# Substitutions in a nanobody against phosphoribosyl-ATP pyrophosphatase

The target is phosphoribosyl-ATP pyrophosphatase from Pseudomonadota.

Target sequence: MSKNQLTLEELFALIQDKIARKEKNSYSYELAKEGVEKISRKIGEEALEVIIATFINDKKSSKKTRSDLIGEVCDLFYHSLVLLASQKIELSEIFLEFEKRNKKKK

Starting nanobody, numbered sequentially along the chain: QVQLQESGGGLVQAGGSLRLSCAASGRTLRAYAIGWFRQAPGKEREFVATVRWSTGSTVYADFVKGRFTLSRDNAKNMVYLQMNSLKPEDTAVYYCGAKEIVFPKGGDRGYYYWGQGTQVTVSS

Predicted structure:
Amino acid sequence: MSKNQLTLEELFALIQDKIARKEKNSYSYELAKEGVEKISRKIGEEALEVIIATFINDKKSSKKTRSDLIGEVCDLFYHSLVLLASQKIELSEIFLEFEKRNKKKK
Amino acid sequence: QVQLQESGGGLVQAGGSLRLSCAASGRTLRAYAIGWFRQAPGKEREFVATVRWSTGSTVYADFVKGRFTLSRDNAKNMVYLQMNSLKPEDTAVYYCGAKEIVFPKGGDRGYYYWGQGTQVTVSS
């Protein structure tokens, strides 16, 4: 990735920091404070939006429909990161799980 | 958490030039836009210009009309506002602010982090 691109690791660290510091006027902190039911509902909503945007883009692809699909996937990722942070799961635990699956041949 | 510190203000004659600096520090500056605002006595704070840290993309207020140029130095974590052809009505305290730009739909919280301001005075 280029030096100027934000990584998921960096975004997660920012989300963790805002939640830990209880940062006033922070979307991620306010969502985490509302609790797991609200976070889970957001994940469900974004998953549905991804599905809808996928069908639209697949049926008649354009610059706009592609951008809309990417945006919904970004929103799903964002809320998944808030979920992980709210449950005190480190992003490295997710990567470790993928590493375990990659190494199961022994 | 982003910390911002302005410098470069001062007294200048109409038609002159001045360069303001904003030193930014904090984690993940890539997730922010850095903007300049100004506030004259008795007036509301007014948008001047903003730059997205990650892309260098800039937006200027209409009243700038090419007189001001915003730039960034990623290596030094600096944002500069070059002000040319200054007019007495440009007299104000200039603030740099930071806005988080990576958020889901409905998550925009606006400019939240601010510096202390630097005074610009343009004499006729």

All structures and binding effects described here are computed, not measured.

## Isoleucine in place of Val102

Isoleucine in place of Val102, in the binder's CDR3, yields a predicted binder equivalent to the starting design, which serves as the template. Both side chains pack against the target's Leu6 and Leu11. This hydrophobic patch seems to accept the extra carbon without rewarding it, and valine stays.

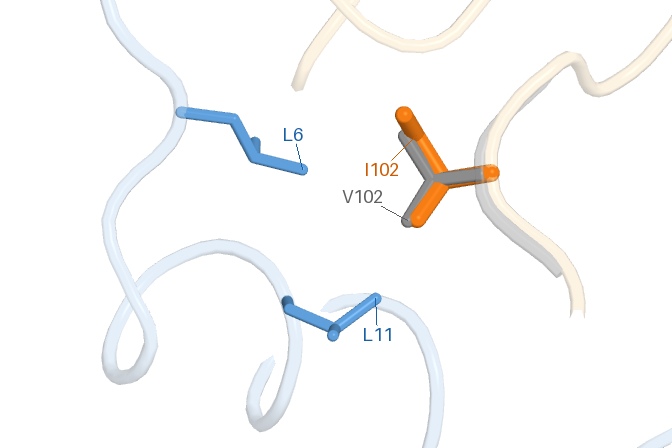
Isoleucine in place of Val102 beside the target's Leu6 and Leu11, with the old side chain gray, the new one orange and target residues blue. Dashes in these pictures mark polar contacts in a single prediction; the description keeps to bonds found in a majority of the models.

## Proline in place of Lys105

The variant with proline in place of CDR3's Lys105 should bind far less tightly than the template. Lysine forms a salt bridge with the target's Glu72, and its backbone hydrogen-bonds to the target's Asp75. The variant has no reliable modelled pose. Proline removes the charge and constrains the backbone, and either could contribute.

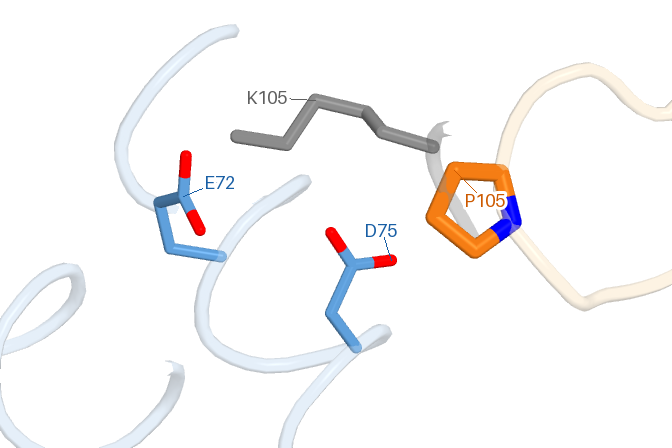
Proline in place of Lys105, with the target's Glu72 and Asp75.

## Arginine in place of Lys105

With arginine in place of Lys105, the binder's predicted hold on the target is essentially unchanged. The salt bridge to the target's Glu72 survives, the backbone bond to Asp75 goes, and the binder's Arg30 gains packing against the target's Glu10. Positive charge appears to matter more here than that backbone bond. The template keeps lysine.

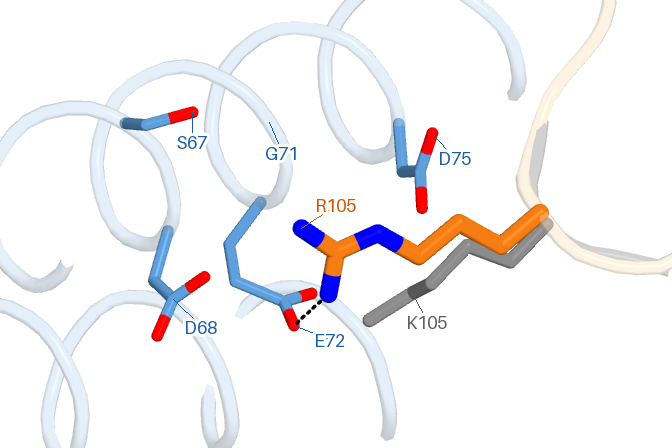
Arginine in place of Lys105, with target residues including Glu72 and Asp75.

## Alanine in place of Tyr32

Alanine in place of Tyr32, in CDR1, is predicted to yield a much looser binder. Tyrosine only grazes the target's Leu14 and Lys18, yet without it no dependable pose emerges. Such light contacts do not explain the loss; the ring may help support the binding loops.

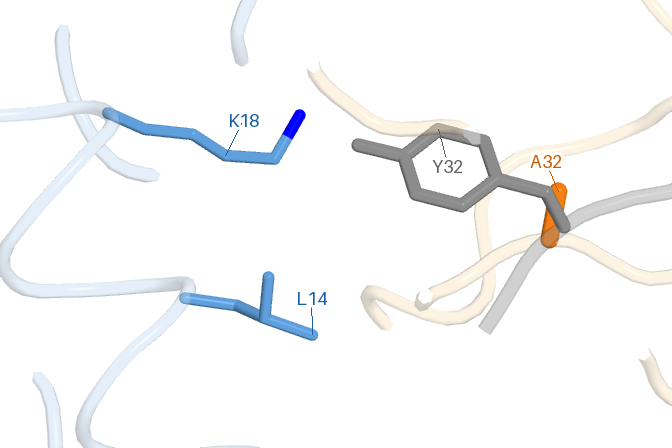
Alanine in place of Tyr32, with the target's Leu14 and Lys18.

## Lysine in place of Arg30

The variant with lysine in place of CDR1's Arg30 should bind more tightly than the template. Arginine hydrogen-bonds to the backbone of the target's Lys3, packs on Leu6 and forms a salt bridge with Glu10. Lysine keeps these, adds a hydrogen bond to the Gln5 backbone and packs against Asn4 and Glu10. The binder's Thr28 also settles against the target's Leu14.

Lysine's compact charged tip may fit among the backbone carbonyls near the target's N-terminus better than arginine's broad one. This variant becomes the template.

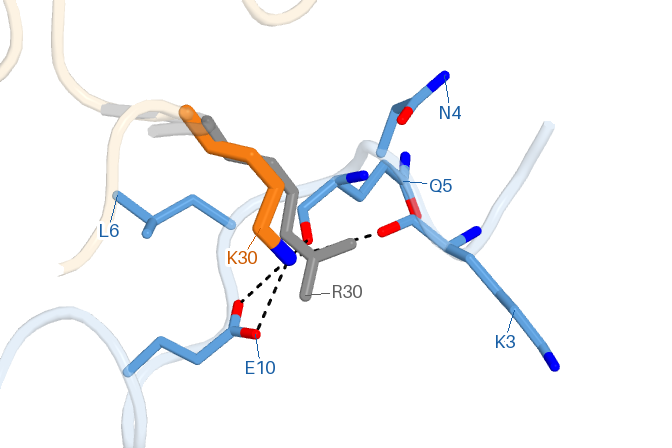
Lysine in place of Arg30, with the target's Lys3, Asn4, Gln5, Leu6 and Glu10.

## Serine in place of Gly106

With serine in place of Gly106, in CDR3, the modelled hold loosens sharply. Glycine brushes the target's Tyr27, and serine brushes both Tyr27 and Lys42. The binder's Phe103 gains packing on the target's Tyr78, while its Lys105 loses the backbone bond to Asp75. The Arg105 variant lost that bond without a net cost, so the contacts are an incomplete explanation. The loop may need a backbone shape that glycine adopts more easily.

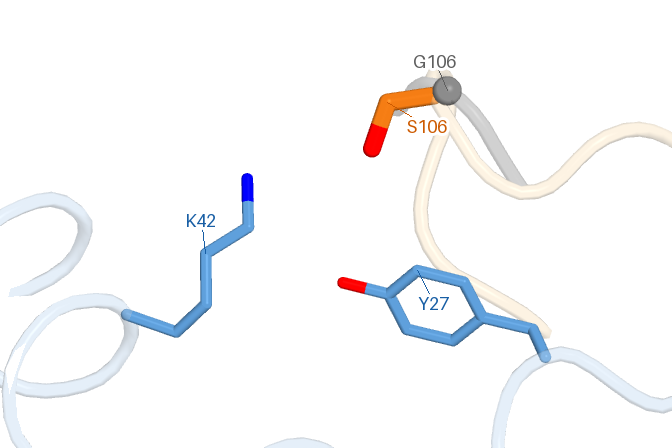
Serine in place of Gly106, with the target's Tyr27 and Lys42.

## Lysine in place of Phe103

Lysine in place of Phe103, in CDR3, yields a looser binder in the prediction. Phenylalanine lies at the edge of contact with the target's Asp75 and Tyr78. Lysine only skims Tyr78 and forms no salt bridge with Asp75. A charge with no partner probably suits this aromatic neighbor poorly.

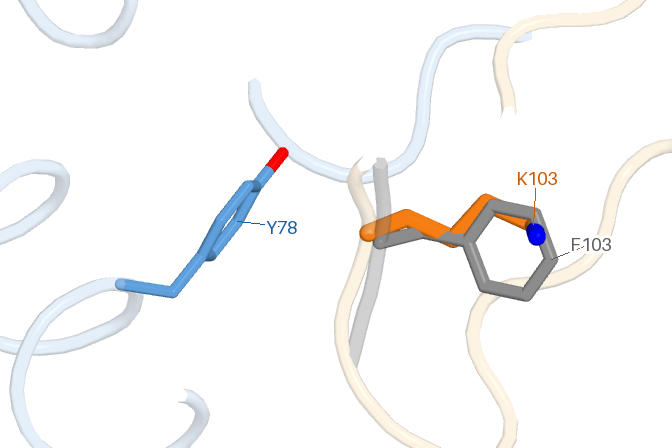
Lysine in place of Phe103, with the target's Tyr78.

## Threonine in place of Val102

The variant with threonine in place of Val102 should bind much more weakly than the template. Threonine still packs on the target's Leu6 and Leu11, but the binder loses the hydrogen bonds from Lys30 to the target's Gln5 backbone and from Tyr32 to the target's Lys18. Threonine has nearly valine's shape and isoleucine was tolerated, so the likely cost is a hydroxyl pressed against hydrophobic side chains.

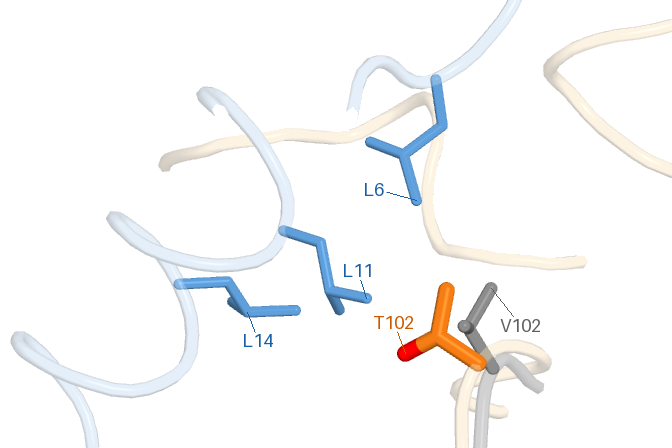
Threonine in place of Val102, with the target's Leu6, Leu11 and Leu14.

## Threonine in place of Tyr32

With threonine in place of Tyr32, the predicted hold becomes far weaker. In the current template, tyrosine hydrogen-bonds to the target's Lys18, whereas the variant cannot be placed on the target with confidence. Threonine also has a hydroxyl, but like alanine it lacks the ring and is probably too short to fill tyrosine's role.

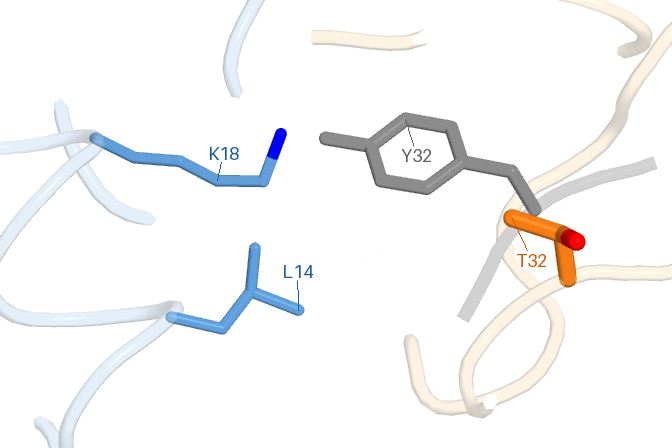
Threonine in place of Tyr32, with the target's Leu14 and Lys18.

## Proline in place of Lys105, alongside Lys30

Proline in place of Lys105, applied to the Lys30 template, yields a far looser predicted binder. Lysine still engages the target's Glu72 and Asp75, and proline again leaves the pose unresolved. The improvement in CDR1 apparently cannot offset this disruption in CDR3.

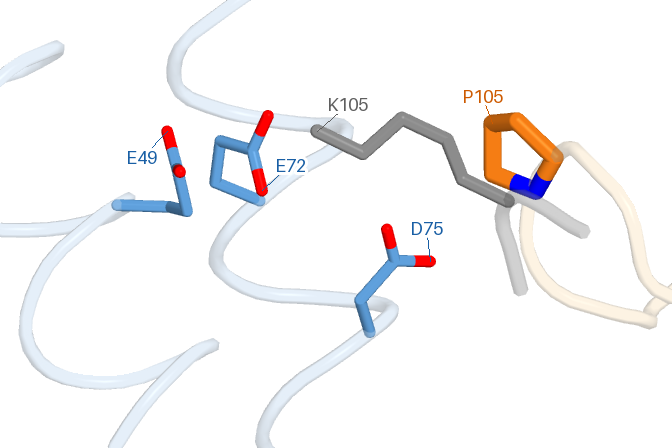
Proline in place of Lys105, with the target's Glu49, Glu72 and Asp75.

## Alanine in place of Pro104

The variant with alanine in place of CDR3's Pro104 is expected to bind far less tightly than the template. Proline nestles among the target's Tyr27, Asp75, Tyr78 and His79, while alanine gives no trustworthy pose. The proline ring plausibly both fills this largely aromatic site and stiffens the loop, and a methyl group does little of either.

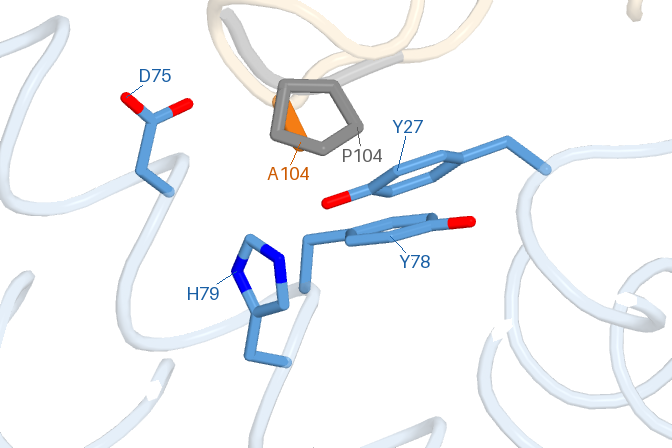
Alanine in place of Pro104, with the target's Tyr27, Asp75, Tyr78 and His79.

## Leucine in place of Phe103

With leucine in place of Phe103, the computed hold on the target tightens. Where phenylalanine made only glancing contact with the target's Asp75 and Tyr78, leucine packs against Tyr78. Elsewhere, the binder's Glu100 gains packing on the target's Lys18, and its Lys30 loses packing on Leu6. Leucine is nonpolar, unlike lysine, and smaller than phenylalanine, which may let it sit closer to the tyrosine ring. This variant becomes the template.

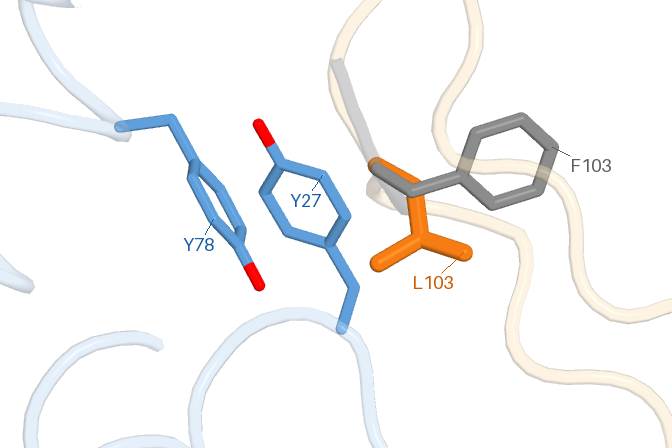
Leucine in place of Phe103, with the target's Tyr27 and Tyr78.

## Isoleucine in place of Lys105

Isoleucine in place of Lys105 is predicted to yield a much weaker binder. Lysine's links to the target's Glu72 and Asp75 give way to an uncertain pose. Isoleucine retains the backbone NH that proline lacks, but it too is uncharged. Since arginine was tolerated, the series points to a need for positive charge beside these acidic residues.

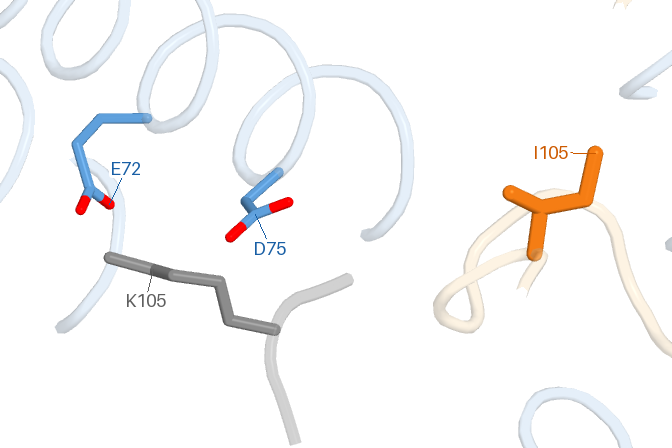
Isoleucine in place of Lys105, laid onto the template's pose, with the target's Glu72 and Asp75.

## Isoleucine in place of Leu103

The variant with isoleucine in place of Leu103 should bind less tightly than the template. Leucine's packing on the target's Tyr78 fades to marginal contact with Tyr27 and Tyr78, and the binder's Arg27 loses its salt bridge to the target's Asp17. These side chains are isomers, so shape is the likely cause: isoleucine branches nearer the backbone and may present less surface to the ring.

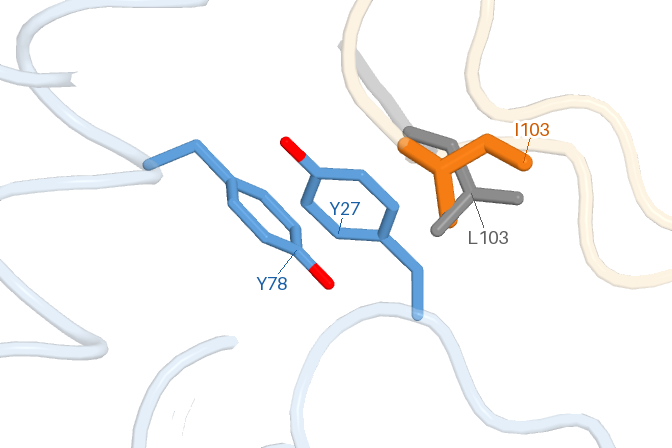
Isoleucine in place of Leu103, with the target's Tyr27 and Tyr78.

## Valine in place of Thr28

With valine in place of Thr28, in CDR1, the predicted hold is about the same. Both residues pack against the target's Glu10 and Leu14, though the binder's Arg27 loses its packing on Leu14. This partly polar, partly hydrophobic surface seems indifferent to a hydroxyl or a methyl. Threonine stays.

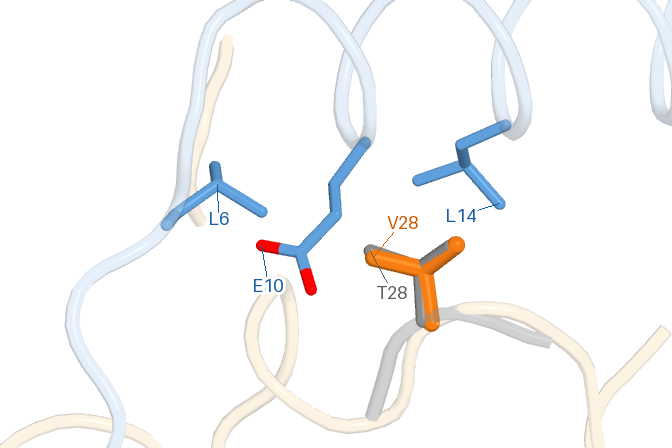
Valine in place of Thr28, with the target's Leu6, Glu10 and Leu14.

## Proline in place of Tyr113

Proline in place of Tyr113, at the end of CDR3, yields a binder predicted to match the template. Tyrosine packs on the target's Glu23 and hydrogen-bonds to it, whereas proline makes no lasting contact. The interaction with this target loop may add little, perhaps because water can satisfy the same polar groups. The template keeps tyrosine.

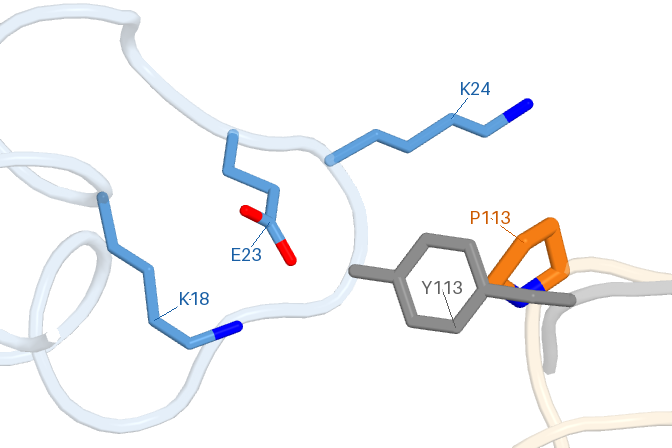
Proline in place of Tyr113, with the target's Lys18, Glu23 and Lys24.

## Tryptophan in place of Tyr32

The variant with tryptophan in place of Tyr32 should bind far more weakly than the template. Tyrosine now packs on the target's Leu14 and hydrogen-bonds to Lys18, while tryptophan merely grazes Lys18. The binder's Tyr111 gains packing on the target's Asn25, but its Thr28, Val102 and framework Asn74 lose contacts with the target's Glu10, Leu11 and Asn4, respectively.

The larger ring probably displaces its neighbors. Together with the alanine and threonine variants, this suggests a site closely matched to tyrosine.

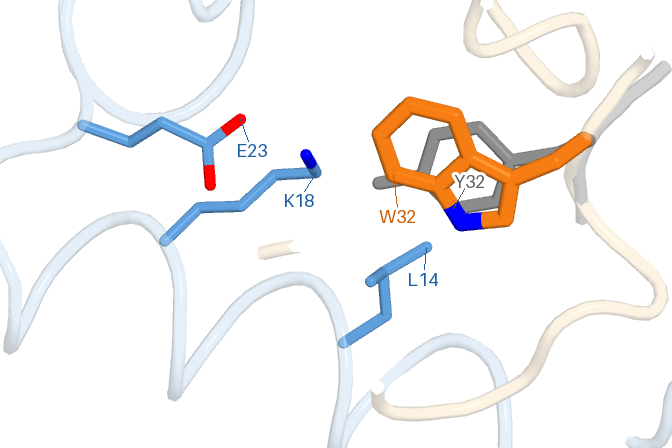
Tryptophan in place of Tyr32, with the target's Leu14, Lys18 and Glu23.

## The final design

The best design carries lysine in place of Arg30 and leucine in place of Phe103. It is predicted to bind far more tightly than the starting nanobody, and its interface is modelled with confidence.

Final sequence: QVQLQESGGGLVQAGGSLRLSCAASGRTLKAYAIGWFRQAPGKEREFVATVRWSTGSTVYADFVKGRFTLSRDNAKNMVYLQMNSLKPEDTAVYYCGAKEIVLPKGGDRGYYYWGQGTQVTVSS

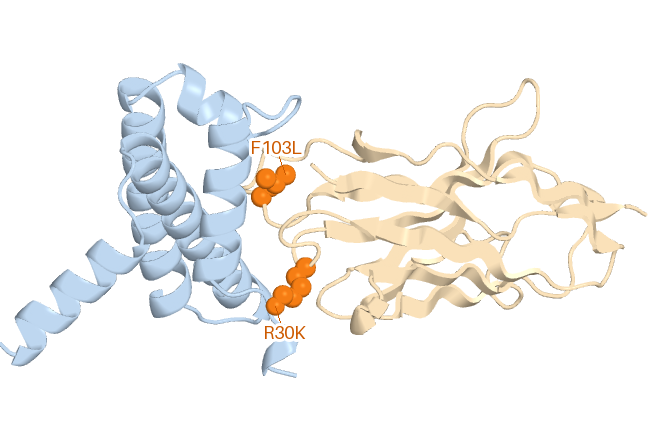
The final complex, with the target pale blue, the binder pale orange and the substituted side chains Lys30 and Leu103 as orange spheres.

## What the predictions favor against this target

In CDR3, the predictions favor valine or isoleucine at 102 against the target's Leu6 and Leu11, and leucine at 103 against Tyr78. They favor proline at 104 among the target's Tyr27, Asp75, Tyr78 and His79, lysine or arginine at 105 to pair with Glu72, and glycine at 106.

In CDR1, they favor lysine at 30, reaching the target's N-terminal backbone and Glu10, and tyrosine at 32, against Leu14 and Lys18. Binder positions 28 and 113 appear more permissive. Salt bridges also join the binder's Arg27, Glu100 and Arg109 to the target's Asp17, Lys18 and Glu30, respectively, although no variant tests those binder positions.

The predictions disfavor a hydroxyl at 102, lysine or isoleucine at 103, trimming Pro104, an uncharged residue at 105, serine at 106, and shrinking or enlarging Tyr32. Even lightly contacting residues can be costly to replace, and the modelled gains come from refining shape while keeping the existing charge or hydrophobic character.